The target is a glyoxalase from Actinomycetes, possibly a single domain of it: MFKTVLTVVEDLAAAKAAWSAILGDPSTDSPYYVGWTDGDHEVGLTPVQDPADKGSVAYWHTSDIDAAMSGVVDAGGSRVKEPQDVGGGRLVAVVADPEGNRIGLIQDPA

The starting antibody Fv, with heavy (HC) and light (LC) chains each numbered sequentially: VH: EVQLQQSGAELVRPGASVKLSCTASGFTFTSYYTHWVKQRPEQGLEWIGRIDPSDGSTRYAPKFQDKATITADTSSNTAYLQLSSLTSEDTAVYYCTRSNGFSLGILDYWGQGTTLTVSS VL: DIQMTQTTSSLSASLGDRVTISCRASQDIKNLLNWYQQKPDGTVKLLIYYTDDLESGVPSRFSGSGSGTDYSLTISNLEQEDIATYFCQQGLGANLTFGGGTKVEIK

In silico complex, binder last:
């Protein structure tokens, strides 16, 4: 299910100011993540570490991140970022469709 | 202002059950995980488990799997910890605390704690 | 589960001292290590998250460091209000675990 849109930015303070003009005060405000909650969903900003990650990616929950990634590849897509631990047992990954549009995946522990 | 207001001290007998409460205000309750943490006298902190109030899903540390039940009531912004079959080992202070949807392992606000005494 | 060890359960220091509290994890926790302060009245607050990032409102005399399995909290200039017990906590695993705590007292 859709979870969040994460936007990777070069200047977190500038992006925070721009997004706050629409979304108001953030619910989470730290040097590594700024977030706004809208019901069950979240809009987040994080500083770029790898320039290839810059931009916005929508993230969906999956119960099996490796199977979901393999399914996208079987359909003609590609693996962009392998699963990474981000804390609390959460894994995140990125795939792309055949046109290169990125799709984010989140697997939370059972 | 963010608050996690916990219920008052409890004195209970062995073998009984108890239900502790934690009421949230100043933030969107369904956007944060609520965690429970146990501290026995002169001892460290033990993570009991957590609930996502948006869908009721829970996770428990193995030690507490058969001892604790965590629930949430989104209409009252309240999380609950129920402890069953109480023994002297359950005598402790119990804290509720929260983590946000991105930083699941960071417990950024803590309730004041509830003292539970199990005594015959 | 990932085990967290604080081998020093208490320490005494003078006002103005530099105090360092150690924490060890049973496996690499990828800098997902947090520090909490518990005051004598039982109040618990987050001090440091992700090894070295200060929570809002935490005095700059607090700092964190480490990587892999070995982490530390430093108070550069101990003050009366820093009398507390300090706990480390790993945030990598699905099951969160804490160190045993280090109580800081003034001589």
């Amino acid at each position: 299910m859709f979870k969040t849109v994460l936007t990777v930015v070069e200047d977190l303070a500038a992006a925070k100011a721009a997004w706050s003009a629409i979304l108001g005060d953030p619910s989470t405000d730290s040097p590594y993540y700024v977030g706004w909650t809208d019901g069950d969903h979240e809009v987040g900003l994080t500083p770029v570490q790898d320039p290839a990650d810059k931009g916005s990616v929508a993230y969906w929950h999956t119960s099996d991140i490796d199977a979901a990634m393999s399914g996208v590849v079987d359909a003609g897509g590609s693996r962009v970022k392998e699963p990474q631990d981000v804390g609390g047992g959460r894994l995140v990954a990125v795939v792309a469709d055949p046109e290169g549009n990125r799709i984010g995946l989140i697997q939370d522990p059972a | 202002e963010v608050q996690l207001q916990q219920s008052g001290a409890e004195l209970v007998r062995p073998g009984a059950s108890v239900k502790l409460s934690c009421t949230a205000s100043g933030f969107t309750f369904t956007s944060y995980y609520t965690h429970w943490v146990k501290q026995r006298p002169e001892q460290g902190l033990e993570w009991i488990g957590r609930i996502d109030p948006s869908d009721g899903s829970t996770r428990y540390a193995p030690k507490f799997q058969d001892k604790a039940t965590i629930t949430a009531d989104t209409s009252s912004n309240t999380a609950y910890l129920q402890l069953s079959s109480l023994t002297s080992e359950d005598t402790a202070v119990y804290y509720c605390t929260r983590s946000n949807g991105f930083s699941l392992g960071i417990l950024d606000y803590w309730g004041q704690g509830t003292t539970l005494t199990v005594s015959s | 589960d990932i085990q967290m060890t604080q081998t020093t359960s208490s320490l005494s220091a003078s006002l103005g001292d530099r105090v360092t509290i150690s924490c060890r994890a049973s496996q690499d926790i990828k800098n997902l290590l947090n520090w909490y302060q518990q005051k004598p009245d039982g109040t618990v607050k987050l001090l440091i998250y992700y090894t070295d990032d200060l929570e809002s409102g935490v005095p700059s005399r607090f700092s964190g460091s480490g990587s892999g399995t070995d982490y530390s909290l430093t108070i550069s200039n101990l003050e009366q209000e820093d009398i507390a017990t300090y706990f480390c906590q790993q945030g990598l695993g699905a099951n969160l675990t804490f160190g045993g705590g280090t109580k800081v007292e003034i001589k």

All structures and binding outcomes here were computed from modeled complexes, not measured.

## Design 1

The HC Ser31Asp/LC Gly91Arg variant was predicted to bind far worse than the starting design, our first reference. HC Ser31 had packed against target Thr37, and LC Gly91 had hydrogen-bonded to target Gly88, backbone to backbone. An arginine might crowd so close an approach, but the variant gave no reliable pose to check.

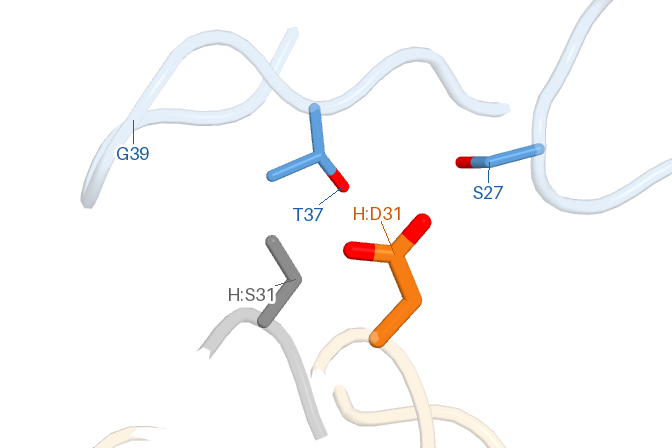
HC Ser31Asp near target Ser27, Thr37 and Gly39, with the old side chain gray, the new one orange and the target blue. Dashes in these pictures mark polar contacts in a single prediction; the discussion ignores those that don't recur across predictions.

## Design 2

With HC Tyr32Arg/Tyr33Phe/Ile106Leu in place, the binder appeared to match the reference in predicted binding. HC Arg32 turned a glancing contact into a hydrogen bond to target Thr28 and a salt bridge with target Glu42. However, HC Phe33 lost its slight contact with target Asp108, and HC Leu106 let go of target Tyr32. Gains and losses may have canceled.

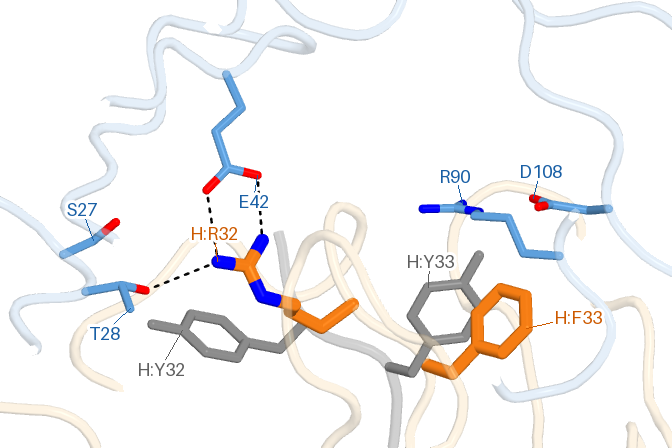
HC Tyr32Arg/Tyr33Phe with target Ser27, Thr28, Glu42 and Asp108.

## Design 3

Given HC Ser31Ala and LC Asp53Thr/Gly93Pro, predicted binding dropped sharply. The complex could not be modeled with confidence. LC Gly93 had only grazed target Gly88 and Gly89, but its neighbors bonded to that loop through their backbones. Proline restricts backbone shape, so I suspect it, though the other mutations could have contributed.

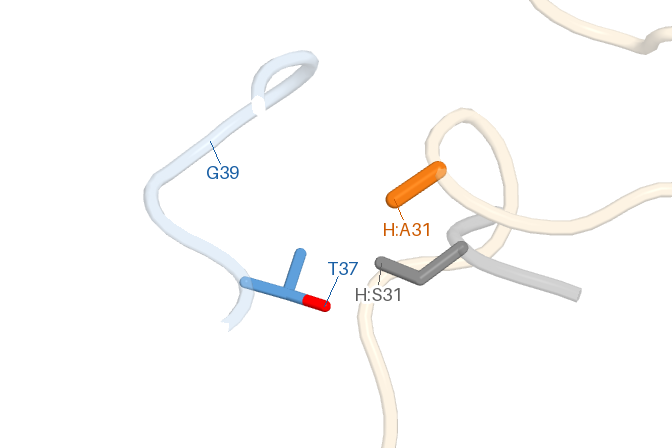
HC Ser31Ala beside target Thr37 and Gly39.

## Design 4

I'd call HC Phe102Met with LC Asp53Asn/Leu92Val a large loss in predicted binding. HC Phe102, in CDR-H3, had rested against target Tyr33, while LC Leu92 had packed on target Asp85 and bonded to the Gly88–Gly89 backbone. Losing the flat ring or shortening the leucine could each have hurt, but no dependable pose emerged.

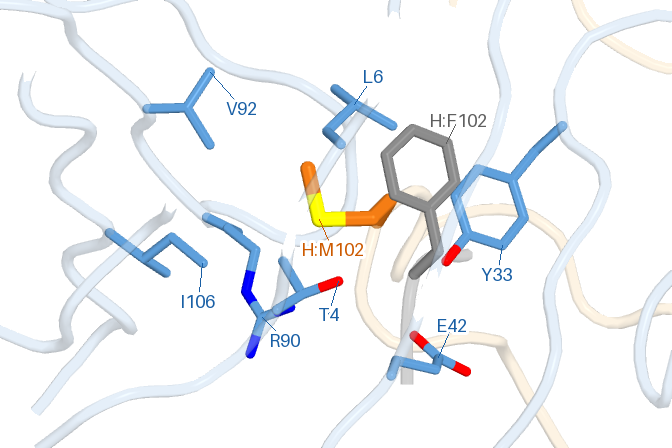
HC Phe102Met among target Thr4, Leu6, Tyr33, Arg90 and Val92.

## Design 5

The HC Leu104Ile/LC Asp52Asn variant was predicted to bring neither gain nor loss. The isoleucine kept the leucine's packing against target Arg90 and added target Gly88, a modest change for so similar a side chain. LC position 52 had no lasting target contact either way.

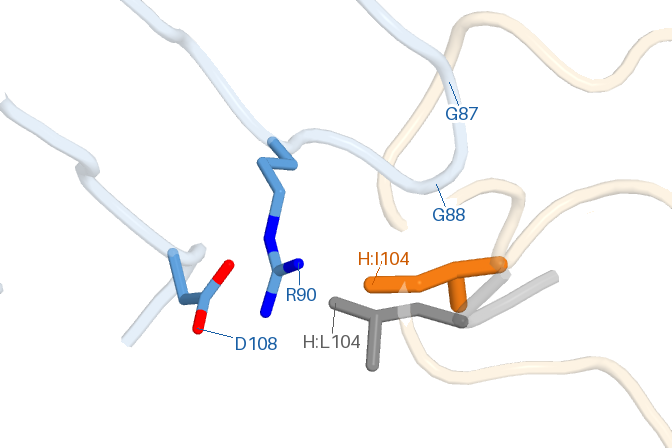
HC Leu104Ile with target Gly87, Gly88 and Arg90.

## Design 6

With HC Tyr33Ser/LC Ala94Val in place, the binder was predicted to fall far short of the reference. HC Tyr33 had brushed target Asp108, and LC Ala94 had packed on target Pro109. Removing the ring may have left a gap, or branched valine may have fitted poorly. Without a trustworthy pose, I couldn't separate the two.

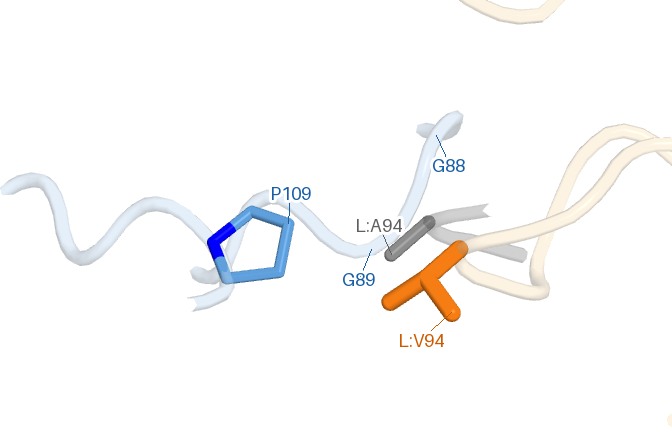
LC Ala94Val near target Gly88, Gly89 and Pro109.

## Design 7

Predicted binding, given HC Ser31Lys and LC Tyr49Phe/Gly93Lys, stayed level. HC Lys31 retained target Thr37 and reached target Asp40, hydrogen-bonding to its backbone. LC Phe49, a framework residue, kept target Tyr32 and added Pro31, while LC Lys93 still only skimmed the target's glycine loop. The extra contacts brought no evident benefit.

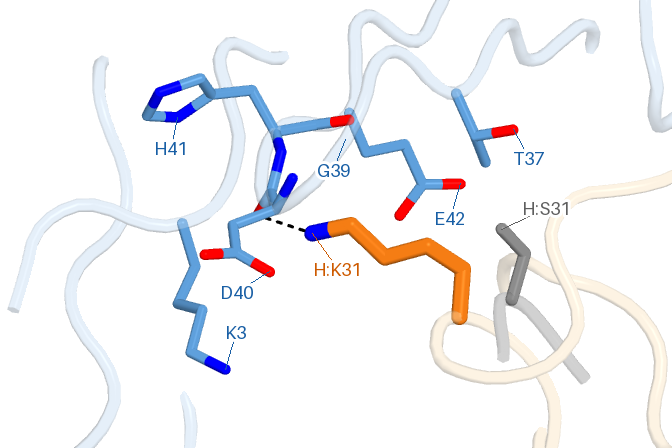
HC Ser31Lys with target Thr37, Gly39 and Asp40.

## Design 8

I'd call LC Asp53Trp/Ala94His neutral for predicted binding. The tryptophan gave an idle CDR-L2 position some packing against target Tyr32, and the histidine stayed on target Pro109. LC Leu92 lost its backbone bonds to target Gly88 and Gly89, while HC Leu104 gained one to target Gly87, perhaps an even trade.

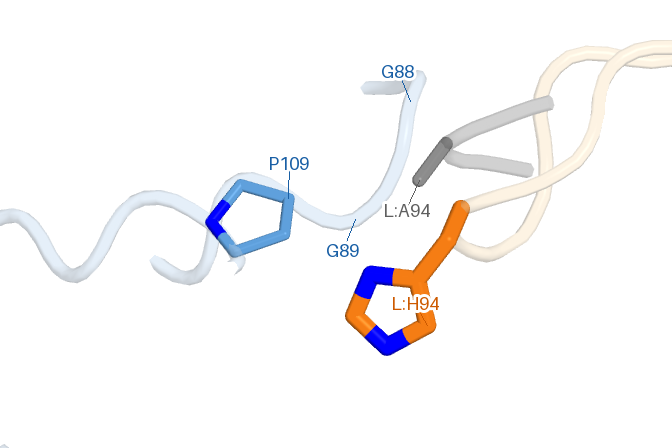
LC Ala94His beside target Gly88, Gly89 and Pro109.

## Design 9

The HC Leu104Ser/LC Tyr49Leu variant was predicted to bind about as well as the reference. The serine gave up packing on target Arg90 and only brushed Gly87 and Gly88, while LC Leu49 still lay against target Tyr32. Apparently neither the bulk at HC 104 nor the ring at LC 49 was essential.

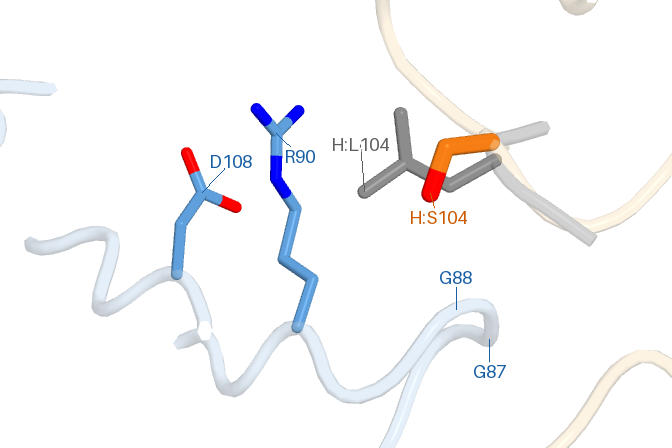
HC Leu104Ser near target Gly87, Gly88 and Arg90.

## Design 10

With HC Tyr33Trp/LC Tyr49Val in place, the binder was predicted to outbind the reference by a wide margin, and it became the new reference. Where HC Tyr33 had grazed target Asp108, tryptophan packed against target Pro109; proline rings sit well on broad aromatic faces. LC Val49 kept the contact with target Tyr32.

Elsewhere, HC Tyr32 settled against target Ser27, and hydrogen bonds formed from HC Arg50 to the target's Ala110 backbone and from HC Gly101 to target Thr28. This suggested a better-seated heavy chain, though neither mutation was tested alone.

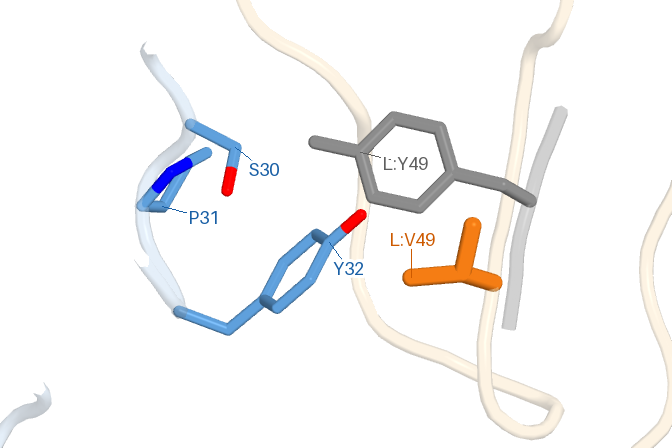
LC Tyr49Val with target Ser30, Pro31 and Tyr32.

## Design 11

Given HC Gly105Thr/LC Ala94Tyr, predicted binding fell steeply. The threonine, like the glycine, hardly touched the target, but the tyrosine left target Pro109 for Gly89. HC Arg50 and Arg59 both lost their bonds to the target's Ala110 backbone. The tyrosine may have disturbed the hold on the target's C-terminal tail, and extra packing by HC Phe102 did not compensate.

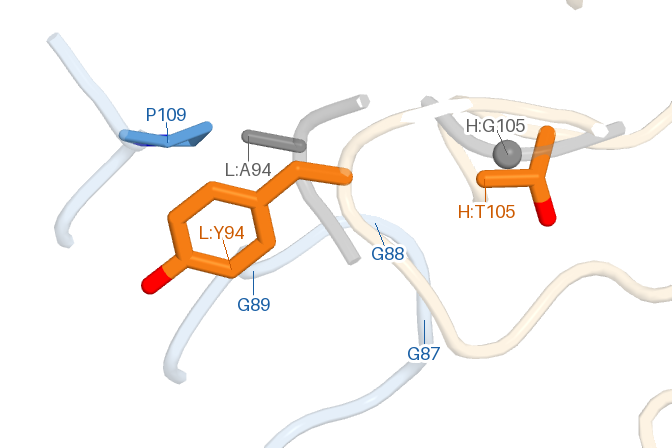
LC Ala94Tyr and HC Gly105Thr with target Gly87, Gly88, Gly89 and Pro109.

## Design 12

I'd call HC Ser31Gly/Ser103Asn with LC Gly93Ser a winner in predicted binding, and it took over as the reference. HC Gly31 gave up packing on target Thr37, HC Asn103 preserved the hydrogen bond to the target's Val86 backbone, and LC Ser93 remained peripheral.

The gain may have come from HC Phe102, which now packed against target Thr4, Leu6 and Val92, a largely nonpolar strand surface suited to its ring. The bonds from HC Arg50 to target Ala110 and HC Gly101 to target Thr28 were lost along the way.

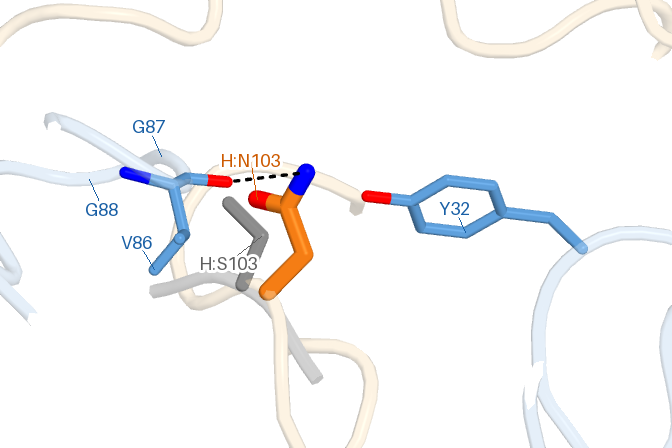
HC Ser103Asn near target Val86, Gly87 and Gly88.

## Design 13

The HC Gly101Ala/Phe102Trp/Leu104Asp variant was predicted to bind far worse. HC Trp102 reached target Tyr59 and Ile106 but lost target Val86, and the backbone bond to target Arg90 passed to HC Ala101, suggesting a shifted loop. HC Asp104 formed a salt bridge with target Arg90 but also sat near target Asp108. Since serine had been tolerated here, charge repulsion seemed a likelier problem than lost bulk.

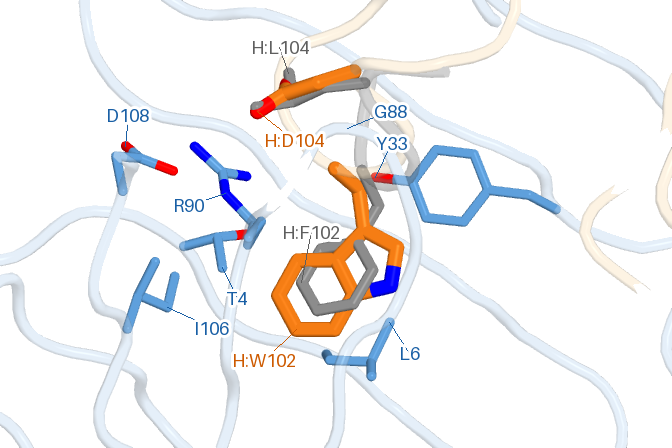
HC Phe102Trp/Leu104Asp among target Leu6, Tyr33, Arg90, Ile106 and Asp108.

## Design 14

With HC Asn100Leu/LC Leu92Arg in place, the binder appeared to trail the reference badly in predicted binding. HC Leu100 turned slight contacts into packing on target Thr28 and Tyr32. LC Arg92 formed a salt bridge with target Asp85, but LC Lys30 lost its own, and the backbone bonds from LC 92 to target Gly88 and Gly89 disappeared. The arginine may simply have displaced an existing partner while unsettling CDR-L3.

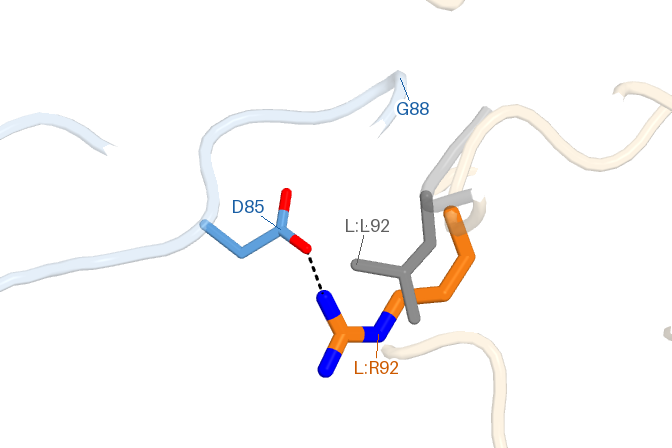
LC Leu92Arg with target Asp85 and Gly88.

## Design 15

Predicted binding, given HC Tyr32His/LC Asp53Glu, rose, and this design became the reference. The smaller histidine kept the hydrogen bond and packing with target Ser27 but released target Thr28 and Thr37, and HC Thr28 now packed against Thr37. LC Glu53 had no stable contact, where aspartate had grazed target Tyr32. CDR-H1 may have fitted more comfortably, but the contacts did not clearly explain the gain.

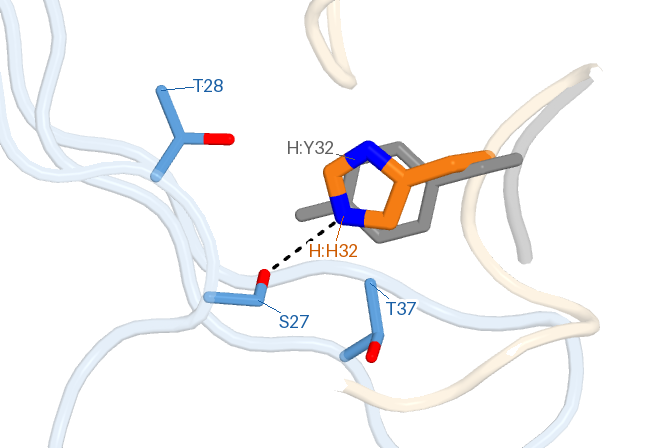
HC Tyr32His with target Ser27, Thr28 and Thr37.

## Design 16

I'd call HC Phe27Glu/Gly31Ser a loss for predicted binding, so the reference stood. The restored serine packed on target Thr37 and Asp40, and the glutamate, like the phenylalanine, made only glancing contact. Despite new bonds elsewhere, HC His32 lost its hold on target Ser27. Phenylalanine at HC 27 commonly supports CDR-H1 from within, so replacing it with a charge may have reshaped the loop.

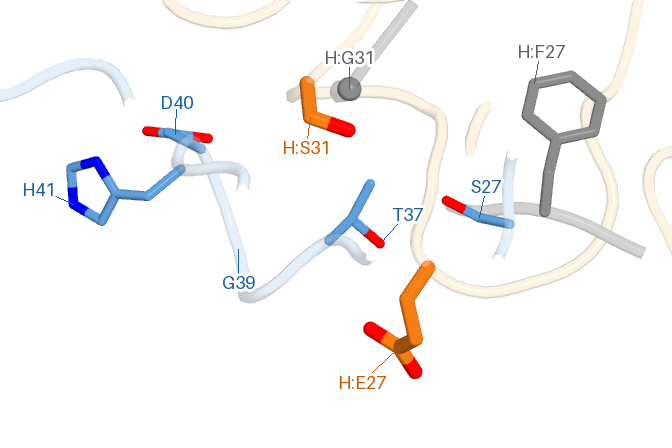
HC Phe27Glu/Gly31Ser near target Ser27, Thr37, Gly39 and Asp40.

## What the target wants

Design 15 was the best overall, predicted to bind far better than the start. It carried HC Ser31Gly/Tyr32His/Tyr33Trp/Ser103Asn and LC Tyr49Val/Asp53Glu/Gly93Ser.

Its sequence: VH: EVQLQQSGAELVRPGASVKLSCTASGFTFTGHWTHWVKQRPEQGLEWIGRIDPSDGSTRYAPKFQDKATITADTSSNTAYLQLSSLTSEDTAVYYCTRSNGFNLGILDYWGQGTTLTVSS VL: DIQMTQTTSSLSASLGDRVTISCRASQDIKNLLNWYQQKPDGTVKLLIVYTDELESGVPSRFSGSGSGTDYSLTISNLEQEDIATYFCQQGLSANLTFGGGTKVEIK

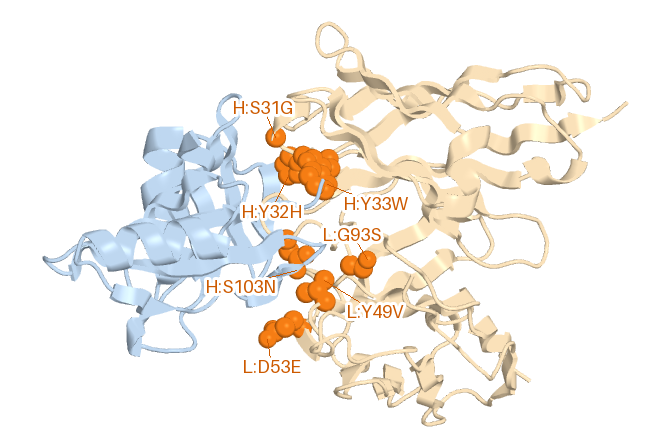
The final complex, with the target pale blue, the binder pale orange and side chains that differ from the start as orange spheres.

The predictions favored phenylalanine at HC 102, against target Thr4, Leu6, Tyr33, Val86 and Val92, with HC Asn103 bonding to the Val86 backbone. They also favored LC Gly91 and Leu92 meeting the target's Gly88–Gly89 loop backbone to backbone, with LC Lys30 pairing with target Asp85.

Around that center, the preferred arrangement put a small LC Ala94 on target Pro109, HC Arg59 on the target's Ala110 backbone, and HC His32 and Arg98 on target Ser27. Target Tyr32 was surrounded by HC Ile106 and LC Val49, Tyr50 and Glu55. HC Trp33 and LC Val49 arrived together in the largest predicted gain and are best kept together.

The modeled results argued against replacing HC Phe27, HC Phe102, LC Gly91 or LC Leu92, and against aspartate at HC 104, serine at HC 33, proline at LC 93, or valine or tyrosine at LC 94. Each was tested alongside other mutations, so these cautions remain inferences. No design that added a salt bridge improved predicted binding; this target seemed to reward close fit more than added charge.